Scientist: The target is a DUF6299 domain-containing protein from Streptomyces.

Target sequence: MRISARRMSLAAFSALAATTLFTAPAGATVFEHGISVRDAYVAHDGAVTLSGTYHCEQASPMGAMQIKASVAQEGGGRLSIGAEQVVCDGQERRWVANAPGAYANVHPGRATVTAELQEVRFSGLMPRSVTTVAQDARGVEVREH

Starting minibinder: QVDEEEAIKILEEFIEYMKKQYPGLSKDDVEAIFRRFAKKIKKAKKLTAETIRKYFIQIHFAFDFLQEAIEEAAAAQ

Modelled complex:
Amino acid sequence: MRISARRMSLAAFSALAATTLFTAPAGATVFEHGISVRDAYVAHDGAVTLSGTYHCEQASPMGAMQIKASVAQEGGGRLSIGAEQVVCDGQERRWVANAPGAYANVHPGRATVTAELQEVRFSGLMPRSVTTVAQDARGVEVREH
Amino acid sequence: QVDEEEAIKILEEFIEYMKKQYPGLSKDDVEAIFRRFAKKIKKAKKLTAETIRKYFIQIHFAFDFLQEAIEEAAAAQ
């Protein structure tokens, strides 16, 4: 009912796993991207760290991959953070997103973390499209560290 | 390196493109995003294509955040 926080593309992959959509496409490229949410931490000064794992194939020559992560808590706001250093070589890797300072009103306790792996295509310097190619949403316990 | 005047011009074009993708955002919010990133460009001692692309990705996040805030407020009613 609510799992499709957007565009519903990911639910279709899950539902179609047993169909011809997984038959030997060239290198199984439809399922070459993935992302998972693992952890959320808040420091005493309010800095927030979100982390998890991901994998992706090489971006197209005119594209770059990025990760957008967000955290939301009941009775609180929503904070969206970009992760740095996304490498797409097909290997599972760790992502980390950091937000300095006290912008988020994030506190220890339960939260929902959402992570989206996005392809940004450029023409020269100009972004022309942003497409979510994988995502995960997970309840986590925000821990103080 | 990218020339400052050219970078501001491209920023204006990108902001107009993003406005079209997010028609519900207020003019003031869009202007604030433009001013924030124009300031970053004008303060930069050295502009590279990679830095400009990073800024534009951050602008996309800013638009997404504002849209999410609007949708969250609507859902809370």
């Amino acid at each position: 009912m609510r799992i499709s926080a957007r565009r519903m593309s990911l639910a279709a992959f899950s539902a179609l796993a047993a169909t011809t959509l997984f038959t030997a496409p060239a290198g199984a490229t439809v399922f070459e991207h993935g992302i998972s949410v693992r952890d959320a931490y808040v420091a005493h000064d309010g800095a927030v760290t979100l982390s998890g794992t991901y994998h992706c194939e090489q971006a197209s020559p005119m594209g770059a991959m990025q990760i957008k992560a967000s955290v939301a808590q009941e009775g609180g706001g929503r904070l969206s953070i970009g992760a740095e250093q996304v490498v797409c070589d097909g290997q599972e890797r760790r992502w980390v997103a950091n937000a300095p300072g006290a912008y988020a009103n994030v506190h220890p306790g339960r939260a929902t973390v959402t992570a989206e792996l996005q392809e940004v295509r450029f023409s020269g310097l100009m972004p022309r499209s942003v497409t979510t190619v994988a995502q995960d949403a997970r309840g986590v316990e925000v821990r103080e560290h | 390196q990218v020339d400052e005047e050219e970078a501001i011009k491209i920023l204006e074009e990108f902001i107009e493109y993003m406005k079209k993708q997010y028609p519900g955002l207020s003019k003031d919010d869009v202007e604030a995003i433009f001013r924030r990133f124009a300031k970053k460009i004008k303060k930069a001692k050295k502009l590279t294509a990679e830095t400009i692309r990073k800024y534009f990705i951050q602008i996309h996040f800013a638009f997404d955040f504002l849209q999410e805030a609007i949708e969250e407020a609507a859902a809370a009613q």

Colleague: All the structures and outcomes here are computed predictions, untested by experiment.

Scientist: What happens if the binder takes E to D at position 13, I to D at position 57 and H to Y at position 60?

Colleague: That variant is expected to be a weaker binder. Originally E13 touches the target's M126 and I57 its F122, while H60 has no lasting partner. The variant cannot be placed reliably. A charge beside the aromatic F122 may be unfavorable, but the mutations' effects can't be separated.

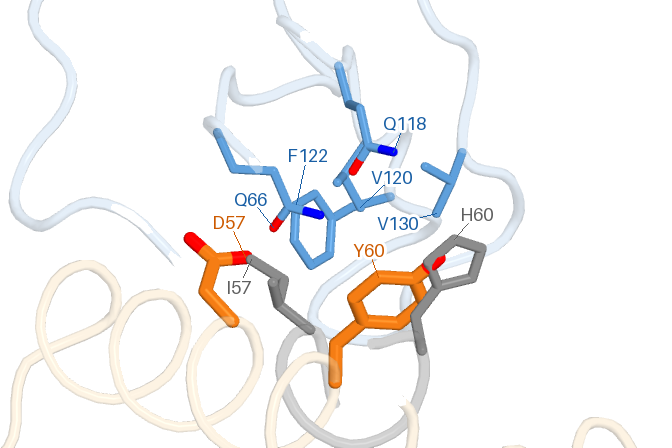
H to Y at position 60 and I to D at position 57 near target Q66, V120 and F122, with old side chains gray, new ones orange and target residues blue. In every panel, a dashed line is a polar contact in that particular model; the text goes by what most predictions agree on, which may be fewer bonds.

Scientist: And F to Y at position 61, E to R at position 68 and E to K at position 72?

Colleague: Weaker predicted binding again, with no dependable placement. In the starting design, F61 lies against target Q66, K68 and G82. Binder E68 forms a salt bridge with target R78 and a hydrogen bond to S80, and E72 grazes target G76 and R78. Reversing those charges could repel R78.

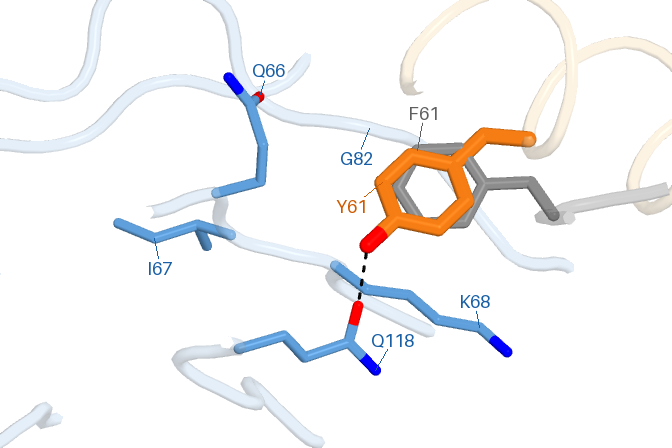
F to Y at position 61, with target Q66, K68 and G82.

Scientist: What about R to N at position 53 with F to V at position 61?

Colleague: This too is expected to bind more weakly, and its position on the target is uncertain. R53 normally rests on target F122 and hydrogen-bonds to the G124 backbone. Both replacements are shorter and may fail to reach the old partners.

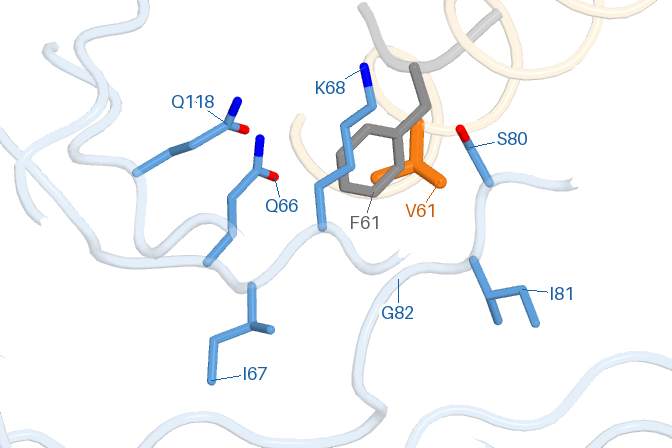
F to V at position 61, with target Q66, K68 and G82.

Scientist: And R to T at position 53 alone?

Colleague: A weaker binder is predicted, so the starting design stays. This mutation alone leaves no trustworthy binding arrangement, suggesting that arginine's long reach to target F122 and G124 helps anchor the binder.

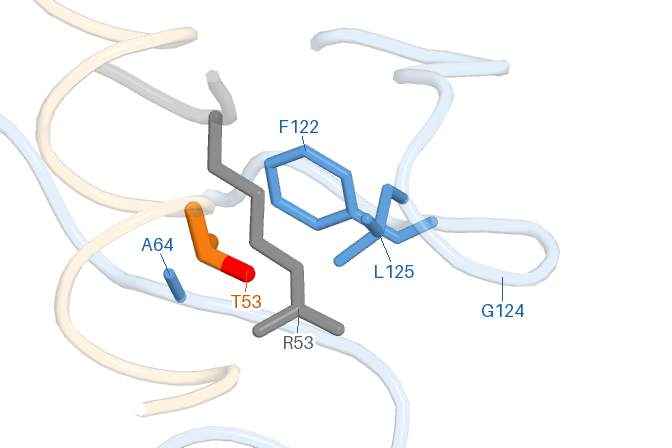
R to T at position 53, with target F122, G124 and L125.

Scientist: What does E to Q at position 13 do?

Colleague: Expected binding is about the same, so it isn't kept. The binder shifts, losing position 13's contact with target M126 and V2's with L125. Binder E72 gains a hydrogen bond to the target's R78 backbone, which may compensate.

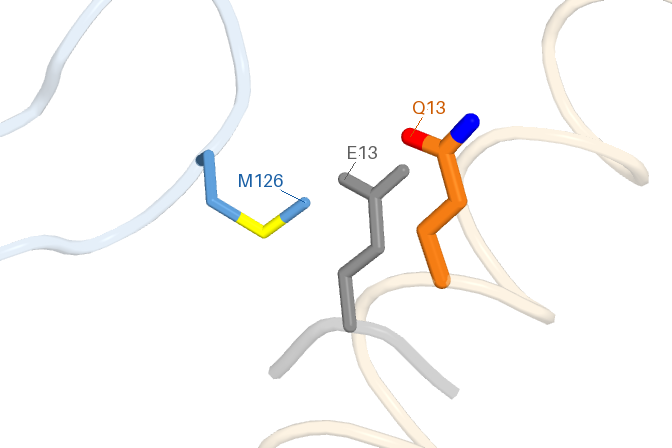
E to Q at position 13, with target M126.

Scientist: How about I to V at position 52 with E to D at position 68?

Colleague: This is expected to be a stronger binder and becomes the best design so far. V52 still touches target L125. D68 gives up the salt bridge but nestles against target R78 and L79, hydrogen-bonding to both the side chain and backbone of S80. The binder moves, bringing F65 onto target A99 and P100, and A69 onto Y103. The shorter acid may let helix 3 sit closer, though neither mutation appears alone.

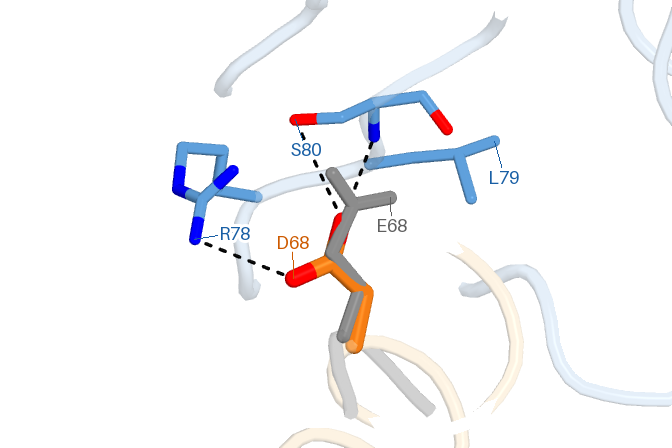
E to D at position 68, with target R78, L79 and S80 and the old binder overlaid on the new pose.

Scientist: From there, F to L at position 56?

Colleague: Predicted binding strengthens, and leucine is kept. Phenylalanine meets target L125 and P127, whereas leucine meets M126 and P127 as the binder resettles. A smaller hydrophobic side chain perhaps fits this nonpolar stretch better.

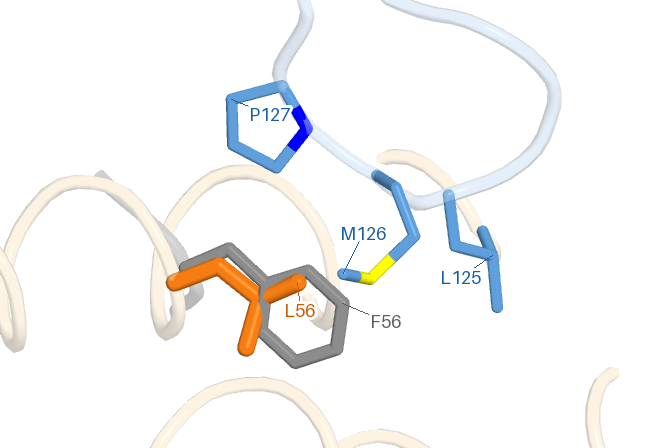
F to L at position 56, with target L125, M126 and P127.

Scientist: What about F to Y at position 14 and Q to E at position 21?

Colleague: Together they give a stronger predicted binder, and both carry forward. Y14 retains the ring's contacts with target M126 and P127, while position 21, previously without a stable partner, just brushes target M1. These contacts don't explain the gain.

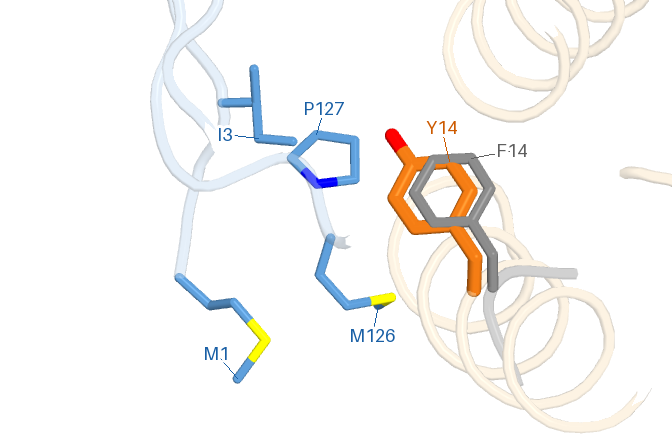
F to Y at position 14, with target M1, I3, M126 and P127.

Scientist: And Y to E at position 17?

Colleague: It is expected to bind more strongly, so it joins the best design so far. Tyrosine's contact with target M1 gives way to a salt bridge with R128, and binder E72 settles against target G76. The new charge pair is the likeliest reason.

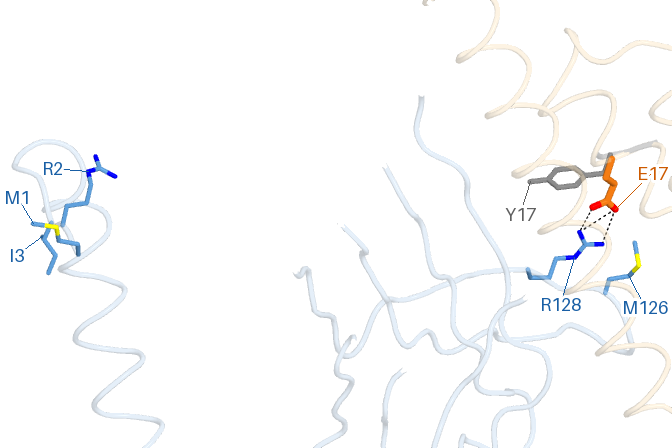
Y to E at position 17, with target M1, M126 and R128.

Scientist: Suppose we make Y to F at position 14 and E to D at position 72.

Colleague: Predicted binding hardly changes, and neither is adopted. Either ring at position 14 covers target M126 and P127. Position 72 exchanges its contact with target G76 and hydrogen bond to N105 for a contact with G77.

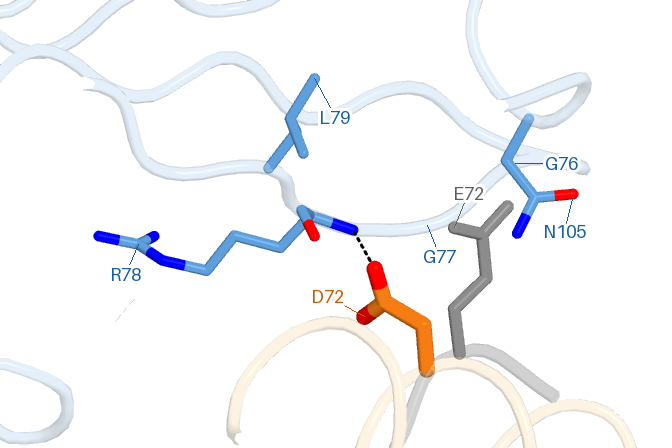
E to D at position 72, with target G76, G77 and N105.

Scientist: What about L to V at position 25, F to L at position 61 and E to D at position 72?

Colleague: A stronger binder is expected, and all three stay. Position 25 has no persistent target contact either way, and L61 keeps target Q66, K68 and G82. D72 trades target G76 and N105 for a hydrogen bond to the G77 backbone. Elsewhere, binder D29 gains a hydrogen bond to target Y103, and F65 reaches target S80 and I81. That broader fit may explain the gain, but no single mutation can be credited.

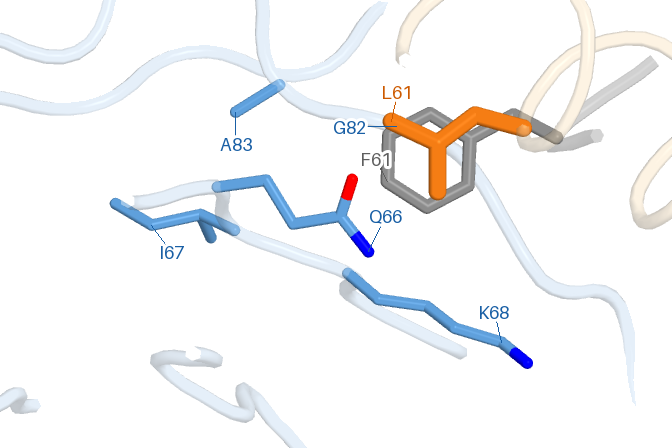
F to L at position 61, with target Q66, K68 and G82.

Scientist: And I to L at position 10 with Y to F at position 14?

Colleague: The variant is expected to bind about equally well and is set aside. L10 adds target M126 to the existing L125 contact, and F14 keeps M126 and P127. The tyrosine hydroxyl seems dispensable here.

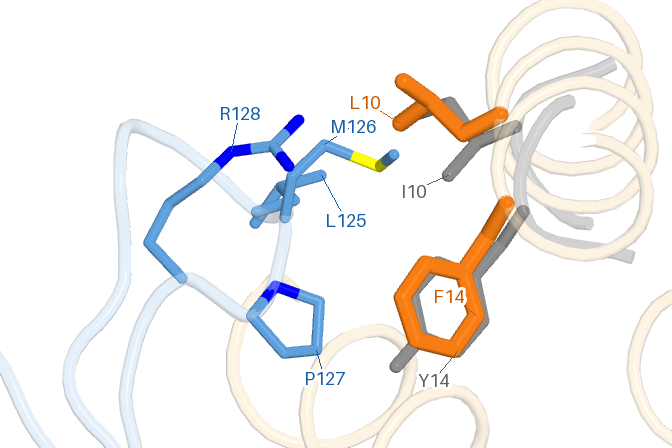
Y to F at position 14 and I to L at position 10, with target L125, M126 and P127.

Scientist: What do R to K at position 36 and T to L at position 51 do?

Colleague: They leave predicted binding much as it is, and aren't retained. Neither position engages the target consistently before or after, which probably explains why.

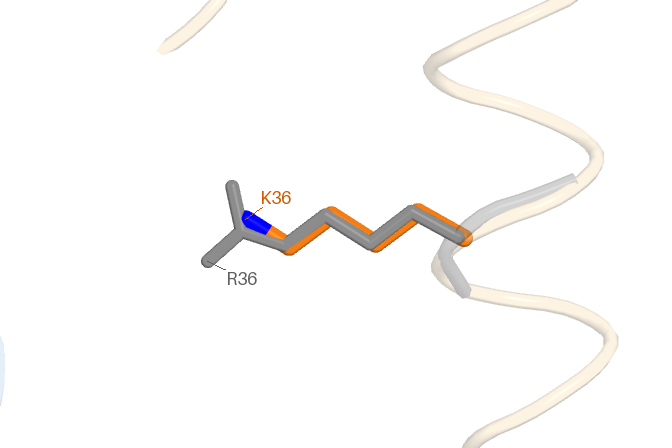
R to K at position 36, with no target residue near enough to show.

Scientist: How does D to E at position 64 fare?

Colleague: An equally strong binder is expected, so aspartate stays. Both acids form a salt bridge with target K68, suggesting that this pairing tolerates the extra length.

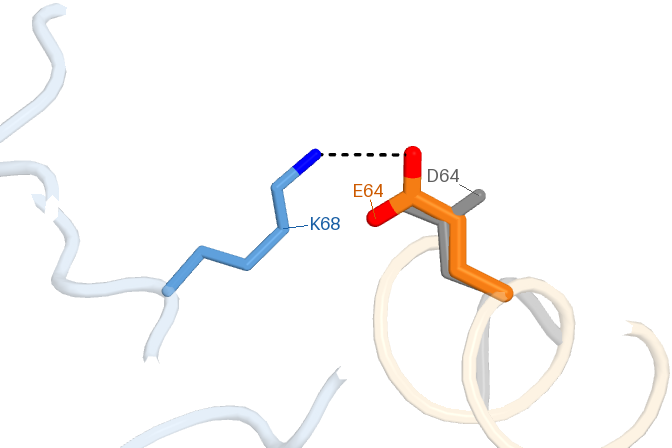
D to E at position 64, with target K68.

Scientist: And E to R at position 6 with I to L at position 10?

Colleague: No real change in binding is predicted, and the best design so far stands. Neither residue at position 6 holds a target contact. L10 again touches target M126 as well as L125, and binder D64 now also leans against target K68, without evident benefit.

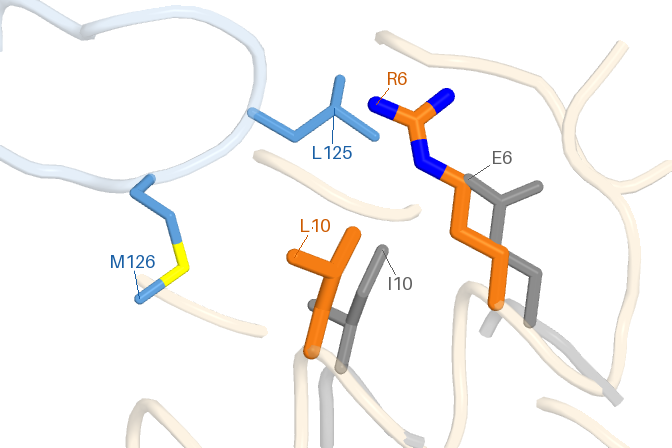
I to L at position 10 and E to R at position 6, with target L125 and M126.

Scientist: What about Y to F at position 14, K to R at position 39 and D to S at position 64?

Colleague: That is expected to be a much weaker binder, and it is dropped. F14 keeps target M126 and P127, and position 39 remains unengaged, but S64 offers target K68 only a hydrogen bond in place of a salt bridge. The binder shifts: D29 loses its bond to target Y103, and L61 loses target K68 and G82. Binder H60 gains target V130, while binder F65 touches target K68 and D68 pairs with its charge. Since F14 is tolerated in other variants, the lost charge at position 64 is the main suspect, though it isn't isolated.

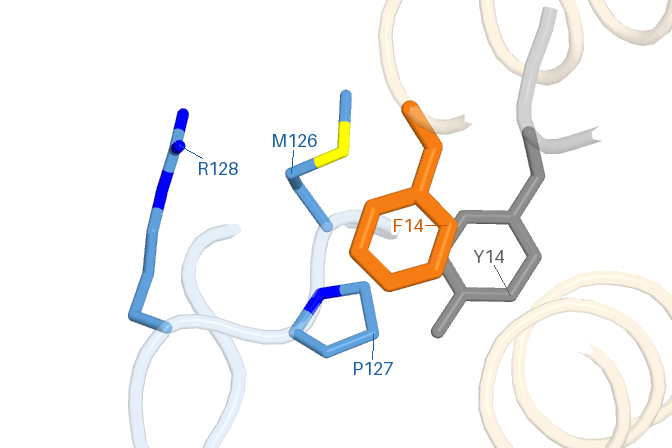
Y to F at position 14, with target M126, P127 and R128.

Scientist: Which design is best overall?

Colleague: The one carrying Y14, E17, E21, V25, V52, L56, L61, D68 and D72. It is expected to be a far stronger binder than the starting design, and its interface is confidently predicted.

Final sequence: QVDEEEAIKILEEYIEEMKKEYPGVSKDDVEAIFRRFAKKIKKAKKLTAETVRKYLIQIHLAFDFLQDAIEDAAAAQ

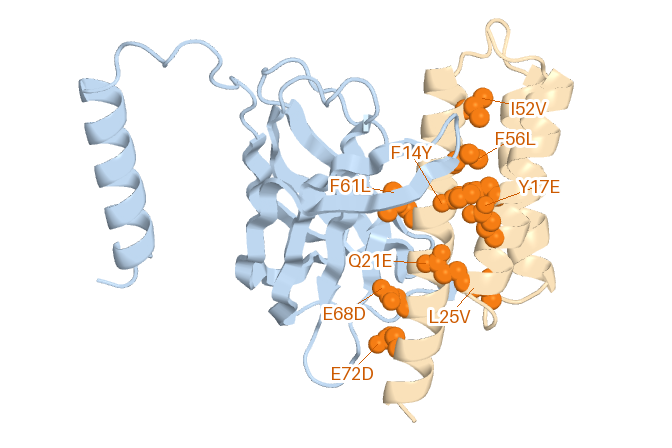
The whole final complex, with the target pale blue, the binder pale orange and side chains that differ from the start as orange spheres.

Scientist: So what does this target want from a binder?

Colleague: The predictions favor nonpolar surfaces around target L125, M126 and P127: aliphatic side chains at binder positions 10, 52 and 56, and an aromatic ring at 14. Along helix 3, they favor hydrophobic I57 against target V120 and F122, L61 against Q66, K68 and G82, and F65, L66 and A69 around target Y103.

The favored polar partners are binder R53 for the target's G124 backbone, E17 for R128, and either acid at 64 for K68. Aspartates at binder positions 29, 68 and 72 hydrogen-bond to target Y103, S80 and G77, respectively.

The predictions argue against shortening R53. Less certainly, because the evidence comes from combined mutations, they also disfavor a charge at 57, tyrosine or valine at 61, positive residues at 68 and 72, and removing the acid at 64.